The target was an NADPH-dependent FMN reductase-like domain-containing protein, or one domain of it: MKKAVIIQGSSRTIGDTSLIVNYLANKCEIDVIDLNTKTIGQYDYEYRNADDDFIPTMTEIIANYDTIIFATPVYWYAMSGIMKDFFDRISDLLRTKKDLGRQLRGKNMAMISISNADDLVTGFNMPFVETAKYLGMTYLGDIHSWVENDTIPENVKTKIDNFANLLFLQK

The starting binder was a nanobody of 117 residues: QVQLQESGGGLVQAGGSLRLSCAASGSISSNYLVGWYRQAPGKQRELVAVIKNGRTGYADSVKGRFTISRDNAKNTVYLQMDSLRPEDTAVYYCNAVNISDFFESYWGQGTQVTVSS

The predicted pose of the binder on its target:
Amino acid sequence: MKKAVIIQGSSRTIGDTSLIVNYLANKCEIDVIDLNTKTIGQYDYEYRNADDDFIPTMTEIIANYDTIIFATPVYWYAMSGIMKDFFDRISDLLRTKKDLGRQLRGKNMAMISISNADDLVTGFNMPFVETAKYLGMTYLGDIHSWVENDTIPENVKTKIDNFANLLFLQK
Amino acid sequence: QVQLQESGGGLVQAGGSLRLSCAASGSISSNYLVGWYRQAPGKQRELVAVIKNGRTGYADSVKGRFTISRDNAKNTVYLQMDSLRPEDTAVYYCNAVNISDFFESYWGQGTQVTVSS
Repeated sequence: MKKAVIIQGSSRTIGDTSLIVNYLANKCEIDVIDLNTKTIGQYDYEYRNADDDFIPTMTEIIANYDTIIFATPVYWYAMSGIMKDFFDRISDLLRTKKDLGRQLRGKNMAMISISNADDLVTGFNMPFVETAKYLGMTYLGDIHSWVENDTIPENVKTKIDNFANLLFLQK
Repeated sequence: QVQLQESGGGLVQAGGSLRLSCAASGSISSNYLVGWYRQAPGKQRELVAVIKNGRTGYADSVKGRFTISRDNAKNTVYLQMDSLRPEDTAVYYCNAVNISDFFESYWGQGTQVTVSS
């Protein structure tokens, strides 16, 4: 089904991020791609990592989904290192893989951040908003979510449920 | 604060049409995602349609039959329901969510739609 995919960017496959991701994914029947299962290296000015998992992963995303939802823990007020490596590799789509990169135009982006509290970080969403704008994508919106004692609080579930309705918007 | 009041429900024969209205007491700015939900007896409430800034979305069960729209001058969101079926029978609720704060969510009291065969 060609609708939406969550890109899970946690250093652990199982944890608070996956708990939130699984809740959202099951609510909306959304596919999950876990970056922790991929070998994606840092951006390289000489493209020595061109044969790693980045291009195959982006090819799959672009071919199968209209909406890309980034799910990342908050580490030091920013996206995770694994998500940042993924984002830095978008430069490949502007340099050596321009035809693939152009296919992001018109697609949707959204983001969900995960931590252990309601600790809103002003400006956390800026890299996602500006990246969507630069790539010609529509930024649907974002939310901050959290897990307490391996459980998603009821008010956080309500927040995610409301956010899921935003993902229904199409143009 | 936003208060929502639905109207336009009623009894209609299959194949018929109804237009539901959701009138807001406060301004529904561009920051609001407005939606229609429905709840049939014995079932969970389900999303029907959403609108924000001219962008719309529909549940598969109603796509092509229902149209959501917004009249900013009247501060009202409409759900035009065409080609109604008995399975569309439900209480229909309007919902508005401030996307700047996804905790800020407002619900109407609902309007009954009954589609007879």

The site centred on the target's C-terminal helix, K157 to Q170, and a neighbouring strand carrying I143. All three nanobody CDRs met the helix, as did framework residues Y37 and L47. Numbering runs sequentially along each chain, without an antibody scheme. Every structure and effect described here was computed, and none was measured.

Round 1 tested V50F+Y58W+F102H. In CDR2, V50 lay against target F168 and L169, and Y58 grazed F168. In CDR3, F102 contacted target I143, K159, N162 and F163 and hydrogen-bonded to N162 through its backbone. The variant was a poorer predicted binder, with no reliable pose. Added bulk or a more polar ring may have disturbed the hydrophobic contacts, but the mutations could not be separated.

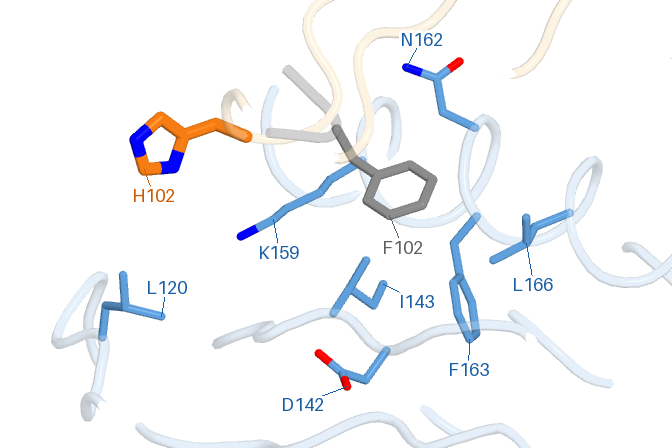
F102H overlaid on the earlier pose, with the old side chain gray, the new one orange and target residues, including I143 and F163, blue. Here and below, any dashes link polar atoms that lie close in one sampled model; only those that persist from model to model count as bonds in the text.

Round 2 combined L33Y+R55F+Y58S. L33 in CDR1 rested on target N165, L166 and L169, R55 in CDR2 met L169 and K171, and Y58 brushed F168. The combination was expected to reduce affinity sharply. Its placement was uncertain, and no single mutation could be blamed.

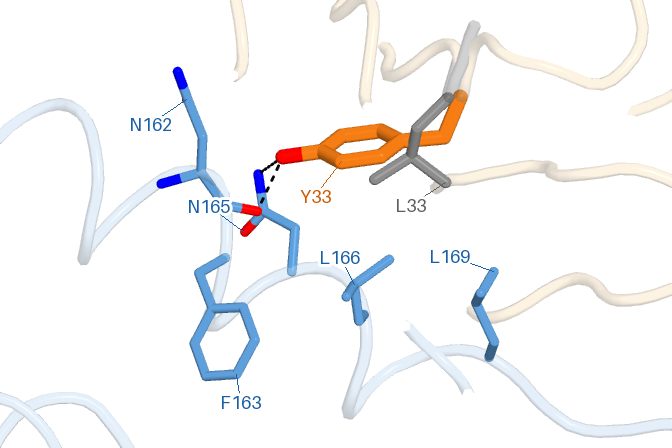
L33Y beside target N165, L166 and L169.

In round 3, L33I alone altered the leucine on target N165, L166 and L169. The change was predicted to be damaging and gave no dependable complex. Since the two residues are isomers, shape probably mattered more than hydrophobicity.

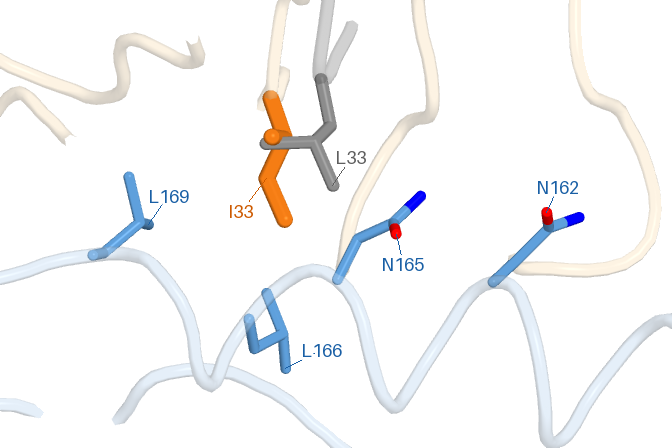
L33I with target N162, N165, L166 and L169.

Round 4 introduced S105Y in CDR3, where serine only skimmed target N162. A weaker binder was expected, and no clear pose emerged. There may have been little room for a ring beside the helix.

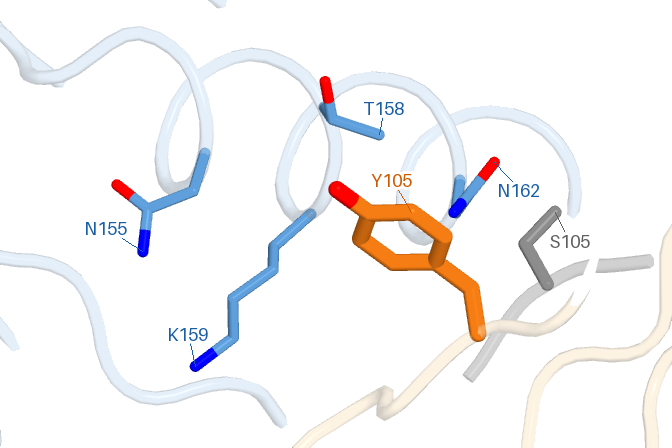
S105Y near target T158, K159 and N162.

G57F, in round 5, replaced a CDR2 glycine that lightly touched target F168. It was expected to reduce affinity. The pose was unresolved, but phenylalanine may have been too large for this position.

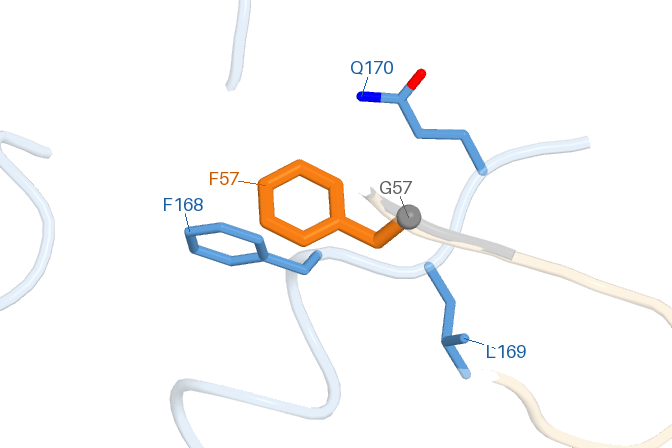
G57F overlaid on the earlier pose, beside target F168, L169 and Q170.

Round 6 tried V97Y at a CDR3 valine seated on target N162. This too was a poorer predicted binder without a trustworthy pose, perhaps because tyrosine crowded the helix. The starting sequence remained the working design.

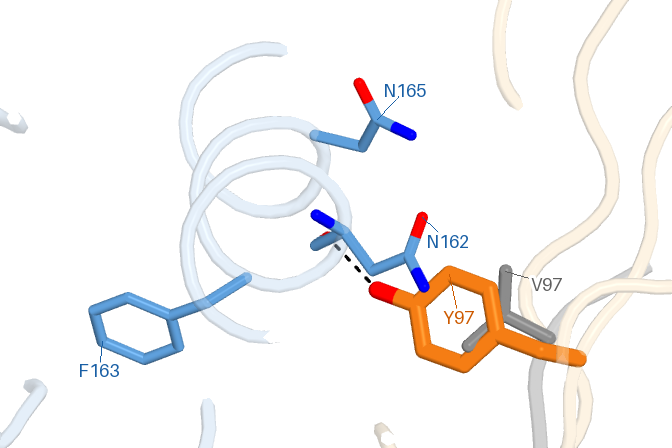
V97Y with target N162, F163 and N165.

Round 7 brought together L33V+F103E+S105A. L33 contacted target N165, L166 and L169, F103 in CDR3 lay against W146, N155 and K159, and S105 grazed N162. The set was expected to enhance affinity greatly and became the working design. V33 retained N165 and L166, E103 retained only K159, and A105 still skimmed N162. Binder Y37 and V50 gained packing on target N165, and binder A59 on F168. Smaller side chains may have let the nanobody settle along the helix, although no one mutation could be credited.

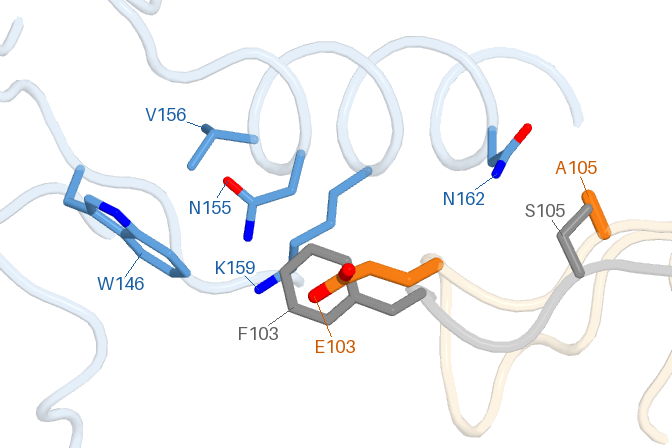
F103E+S105A among target W146, N155, K159 and N162.

In round 8, Y58M replaced a tyrosine that now brushed target F168 and Q170. It was predicted to be advantageous and was carried forward. The backbone of M58 formed a hydrogen bond to Q170, which suggested that the flexible side chain helped indirectly, by letting the main chain approach.

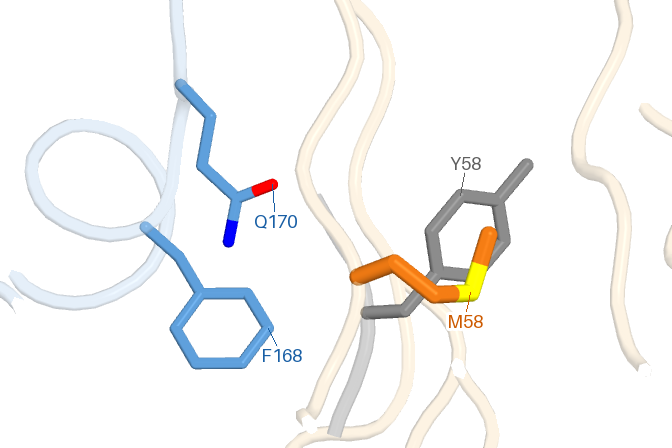
Y58M beside target F168 and Q170.

Round 9 tested R55K. The arginine now rested on target L169 and hydrogen-bonded to N108 and the Q170 backbone. The variant was expected to be a much weaker binder. Lysine contacted only K171, and binder E103 lost a contact with target N155. In this pose, positive charge alone apparently could not replace arginine's reach and multiple hydrogen-bond donors.

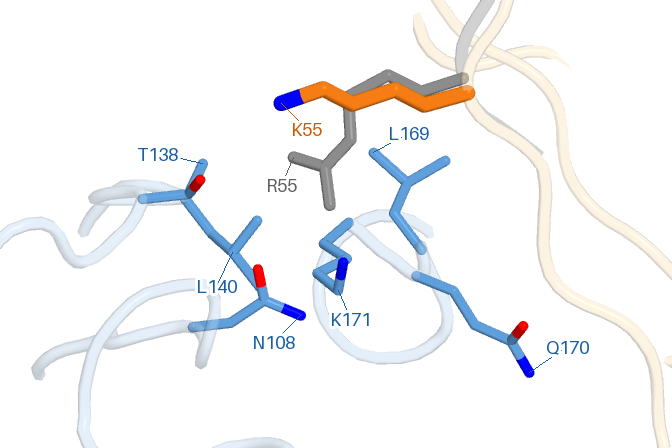
R55K with target N108, L169, Q170 and K171.

R55W, in round 10, altered the same arginine bridging target N108, L169 and Q170. The mutation was predicted to be damaging. Tryptophan spread over target T138, L140, L169, Q170 and K171, but both arginine hydrogen bonds disappeared, along with the bond from binder M58 to Q170 and the packing of binder V97 on N165. Broader contact seemingly did not repay these losses.

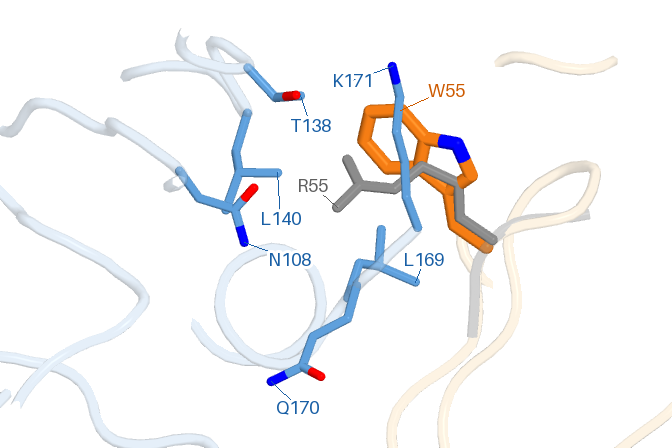
R55W among target N108, T138, L140, L169, Q170 and K171.

Round 11 combined T56V+G57M+E104K. T56 in CDR2 shared a main-chain hydrogen bond with target Q170, G57 grazed F168, L169 and Q170, and E104 in CDR3 had no persistent partner. The result was a poorer predicted binder. V56 kept the bond, K104 found no steady contact, and M57 settled on F168 and L169. Binder K52 gained target L166 and R55 moved its bond from the Q170 backbone to that of L169, while L47 and V50 lost F168. Methionine may have displaced those two, though its effect was not isolated.

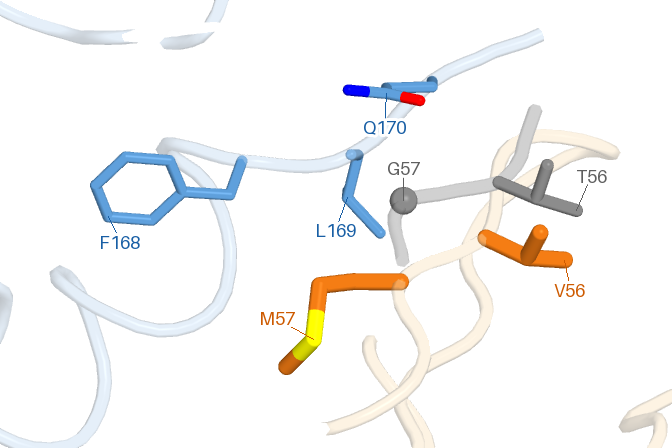
T56V+G57M beside target F168, L169 and Q170.

In round 12, E103S replaced the glutamate lying against target N155 and K159. It was predicted to be tolerated, with no clear gain, and was not adopted. Serine only brushed K159 and N162, while binder F102 lost K159 and binder K63 reached target M1. The negative charge therefore seemed dispensable.

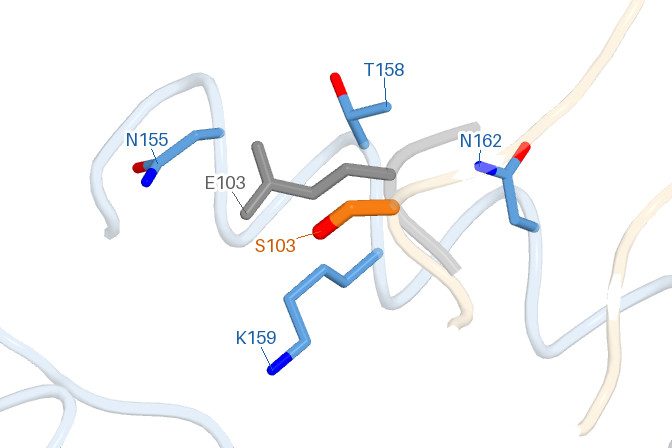
E103S near target N155, K159 and N162.

Round 13 applied E103Y to the same glutamate beside target N155 and K159. A large reduction in affinity was expected. Tyrosine contacted target D142, I143, N162, F163 and L166, with hydrogen bonds to N162 and the D142 backbone. However, binder F102 lost I143 and its bond to N162, and binder V97 lost N165. The new ring apparently competed for the patch that F102 already filled.

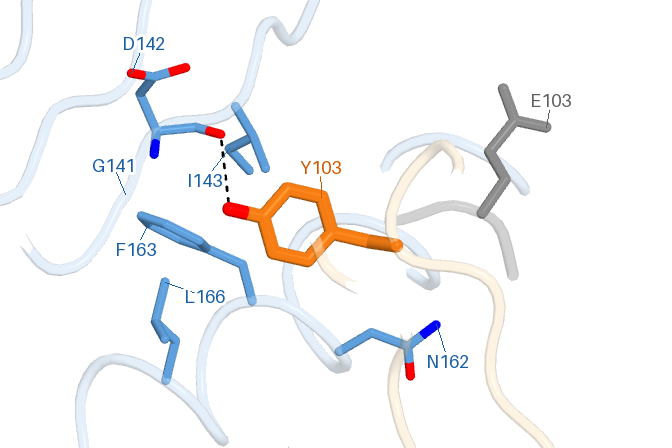
E103Y with target D142, I143, N162 and F163, the old binder overlaid on the new pose.

Round 14 placed G57R at the glycine skimming target F168, L169 and Q170. This was a far poorer predicted binder. Arginine lay on F168 and L169, and binder E103 formed a salt bridge with target K159 but approached the like-charged D118. The hydrogen bonds from binder R55 to N108 and M58 to Q170 were lost, as was V97's contact with N165. The long side chain probably unsettled its neighbours.

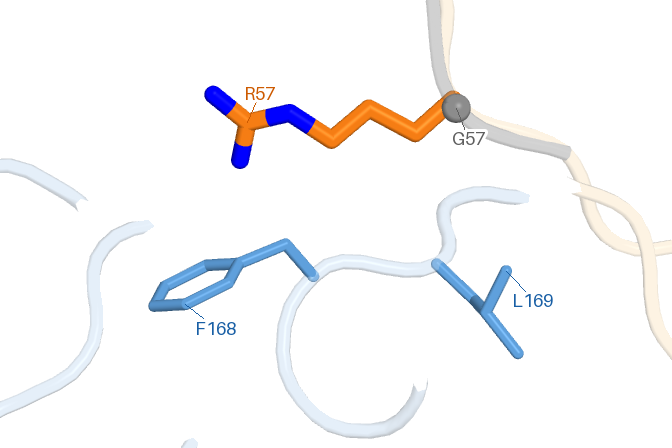
G57R beside target F168 and L169, the old binder overlaid on the new pose.

Round 15 tested G57N at that glycine, still in light contact with target F168, L169 and Q170. The variant was expected to be a stronger binder and became the working design. Asparagine packed against F168 and K171 and hydrogen-bonded to both backbones. The pose shifted, with binder Y37 bonding to the target D161 backbone and the backbone of binder R45 to target K27. R55 gave up its bonds to N108 and the Q170 backbone, and T56 its bond to Q170. A compact amide plausibly suited the exposed main chain at the helix end better than the larger residues had.

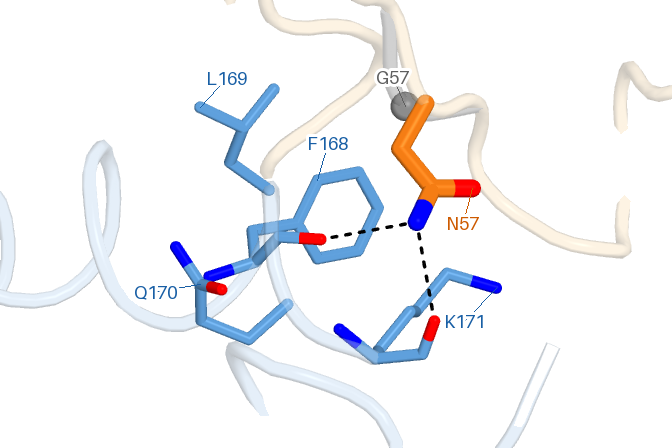
G57N with target F168, L169, Q170 and K171, the old binder overlaid on the new pose.

Round 16 repeated R55K, with the arginine now resting on target L169 and hydrogen-bonded to its backbone and to Q170. Predicted affinity was essentially unchanged, and arginine was retained. Lysine kept the L169 packing but lost both bonds and approached the like-charged target K2. The contrast with round 9 suggested that arginine mattered less once the pose had shifted and its bridge to N108 was gone.

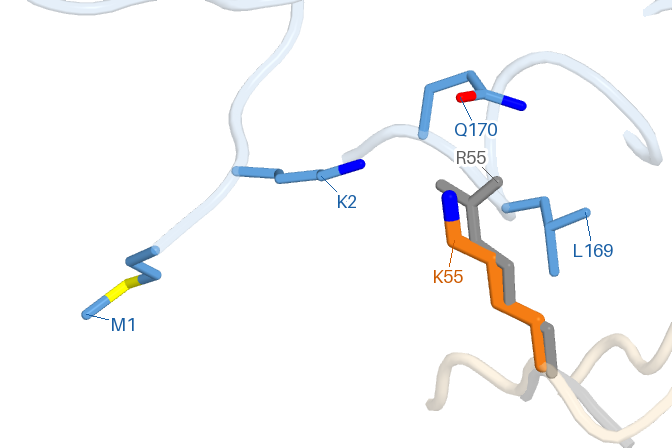
R55K with target M1, K2, L169 and Q170.

The best design overall carried L33V+G57N+Y58M+F103E+S105A and was a far better predicted binder than the start, with a confidently modelled interface: QVQLQESGGGLVQAGGSLRLSCAASGSISSNYVVGWYRQAPGKQRELVAVIKNGRTNMADSVKGRFTISRDNAKNTVYLQMDSLRPEDTAVYYCNAVNISDFEEAYWGQGTQVTVSS

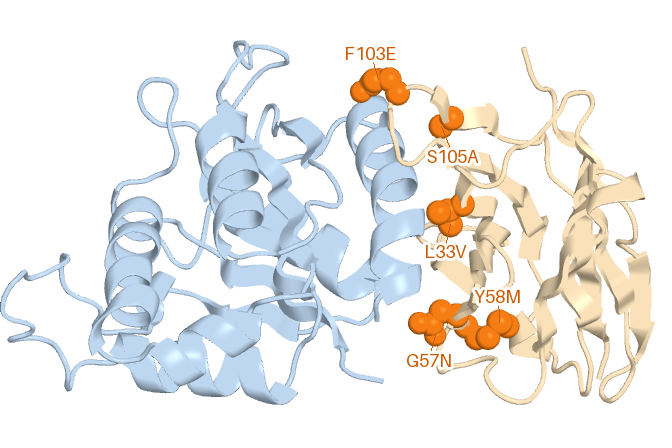
The final complex, with the target pale blue, the binder pale orange and the side chains that differ from the start as orange spheres.

The predictions favored compact, nonpolar side chains along the target helix. Binder V33, V50, V97 and A105 covered target N162, N165, L166, F168 and L169, supported by L47 on F168 and I99 on L166. One aromatic ring, binder F102, filled the patch formed by target I143, F163 and L166. Polar groups completed the interface, with binder Y37 and N95 bonding to target N165, W107 to N162, and R45 and D60 forming salt bridges with D161 and K171, respectively. These framework and supporting contacts were not tested by mutation.

At the helix end, the predictions favored a short amide at binder position 57 to engage the target backbone, with methionine preferred to tyrosine at 58. Arginine was the safest choice at 55, although its value depended on the pose, and either glutamate or serine served at 103. They disfavored isoleucine at 33, large side chains at 57, and new aromatic rings at 55, 97, 103 or 105. Extra contact at one position was repeatedly predicted to be a poor trade when it cost neighbouring residues their hydrogen bonds or their place on the helix.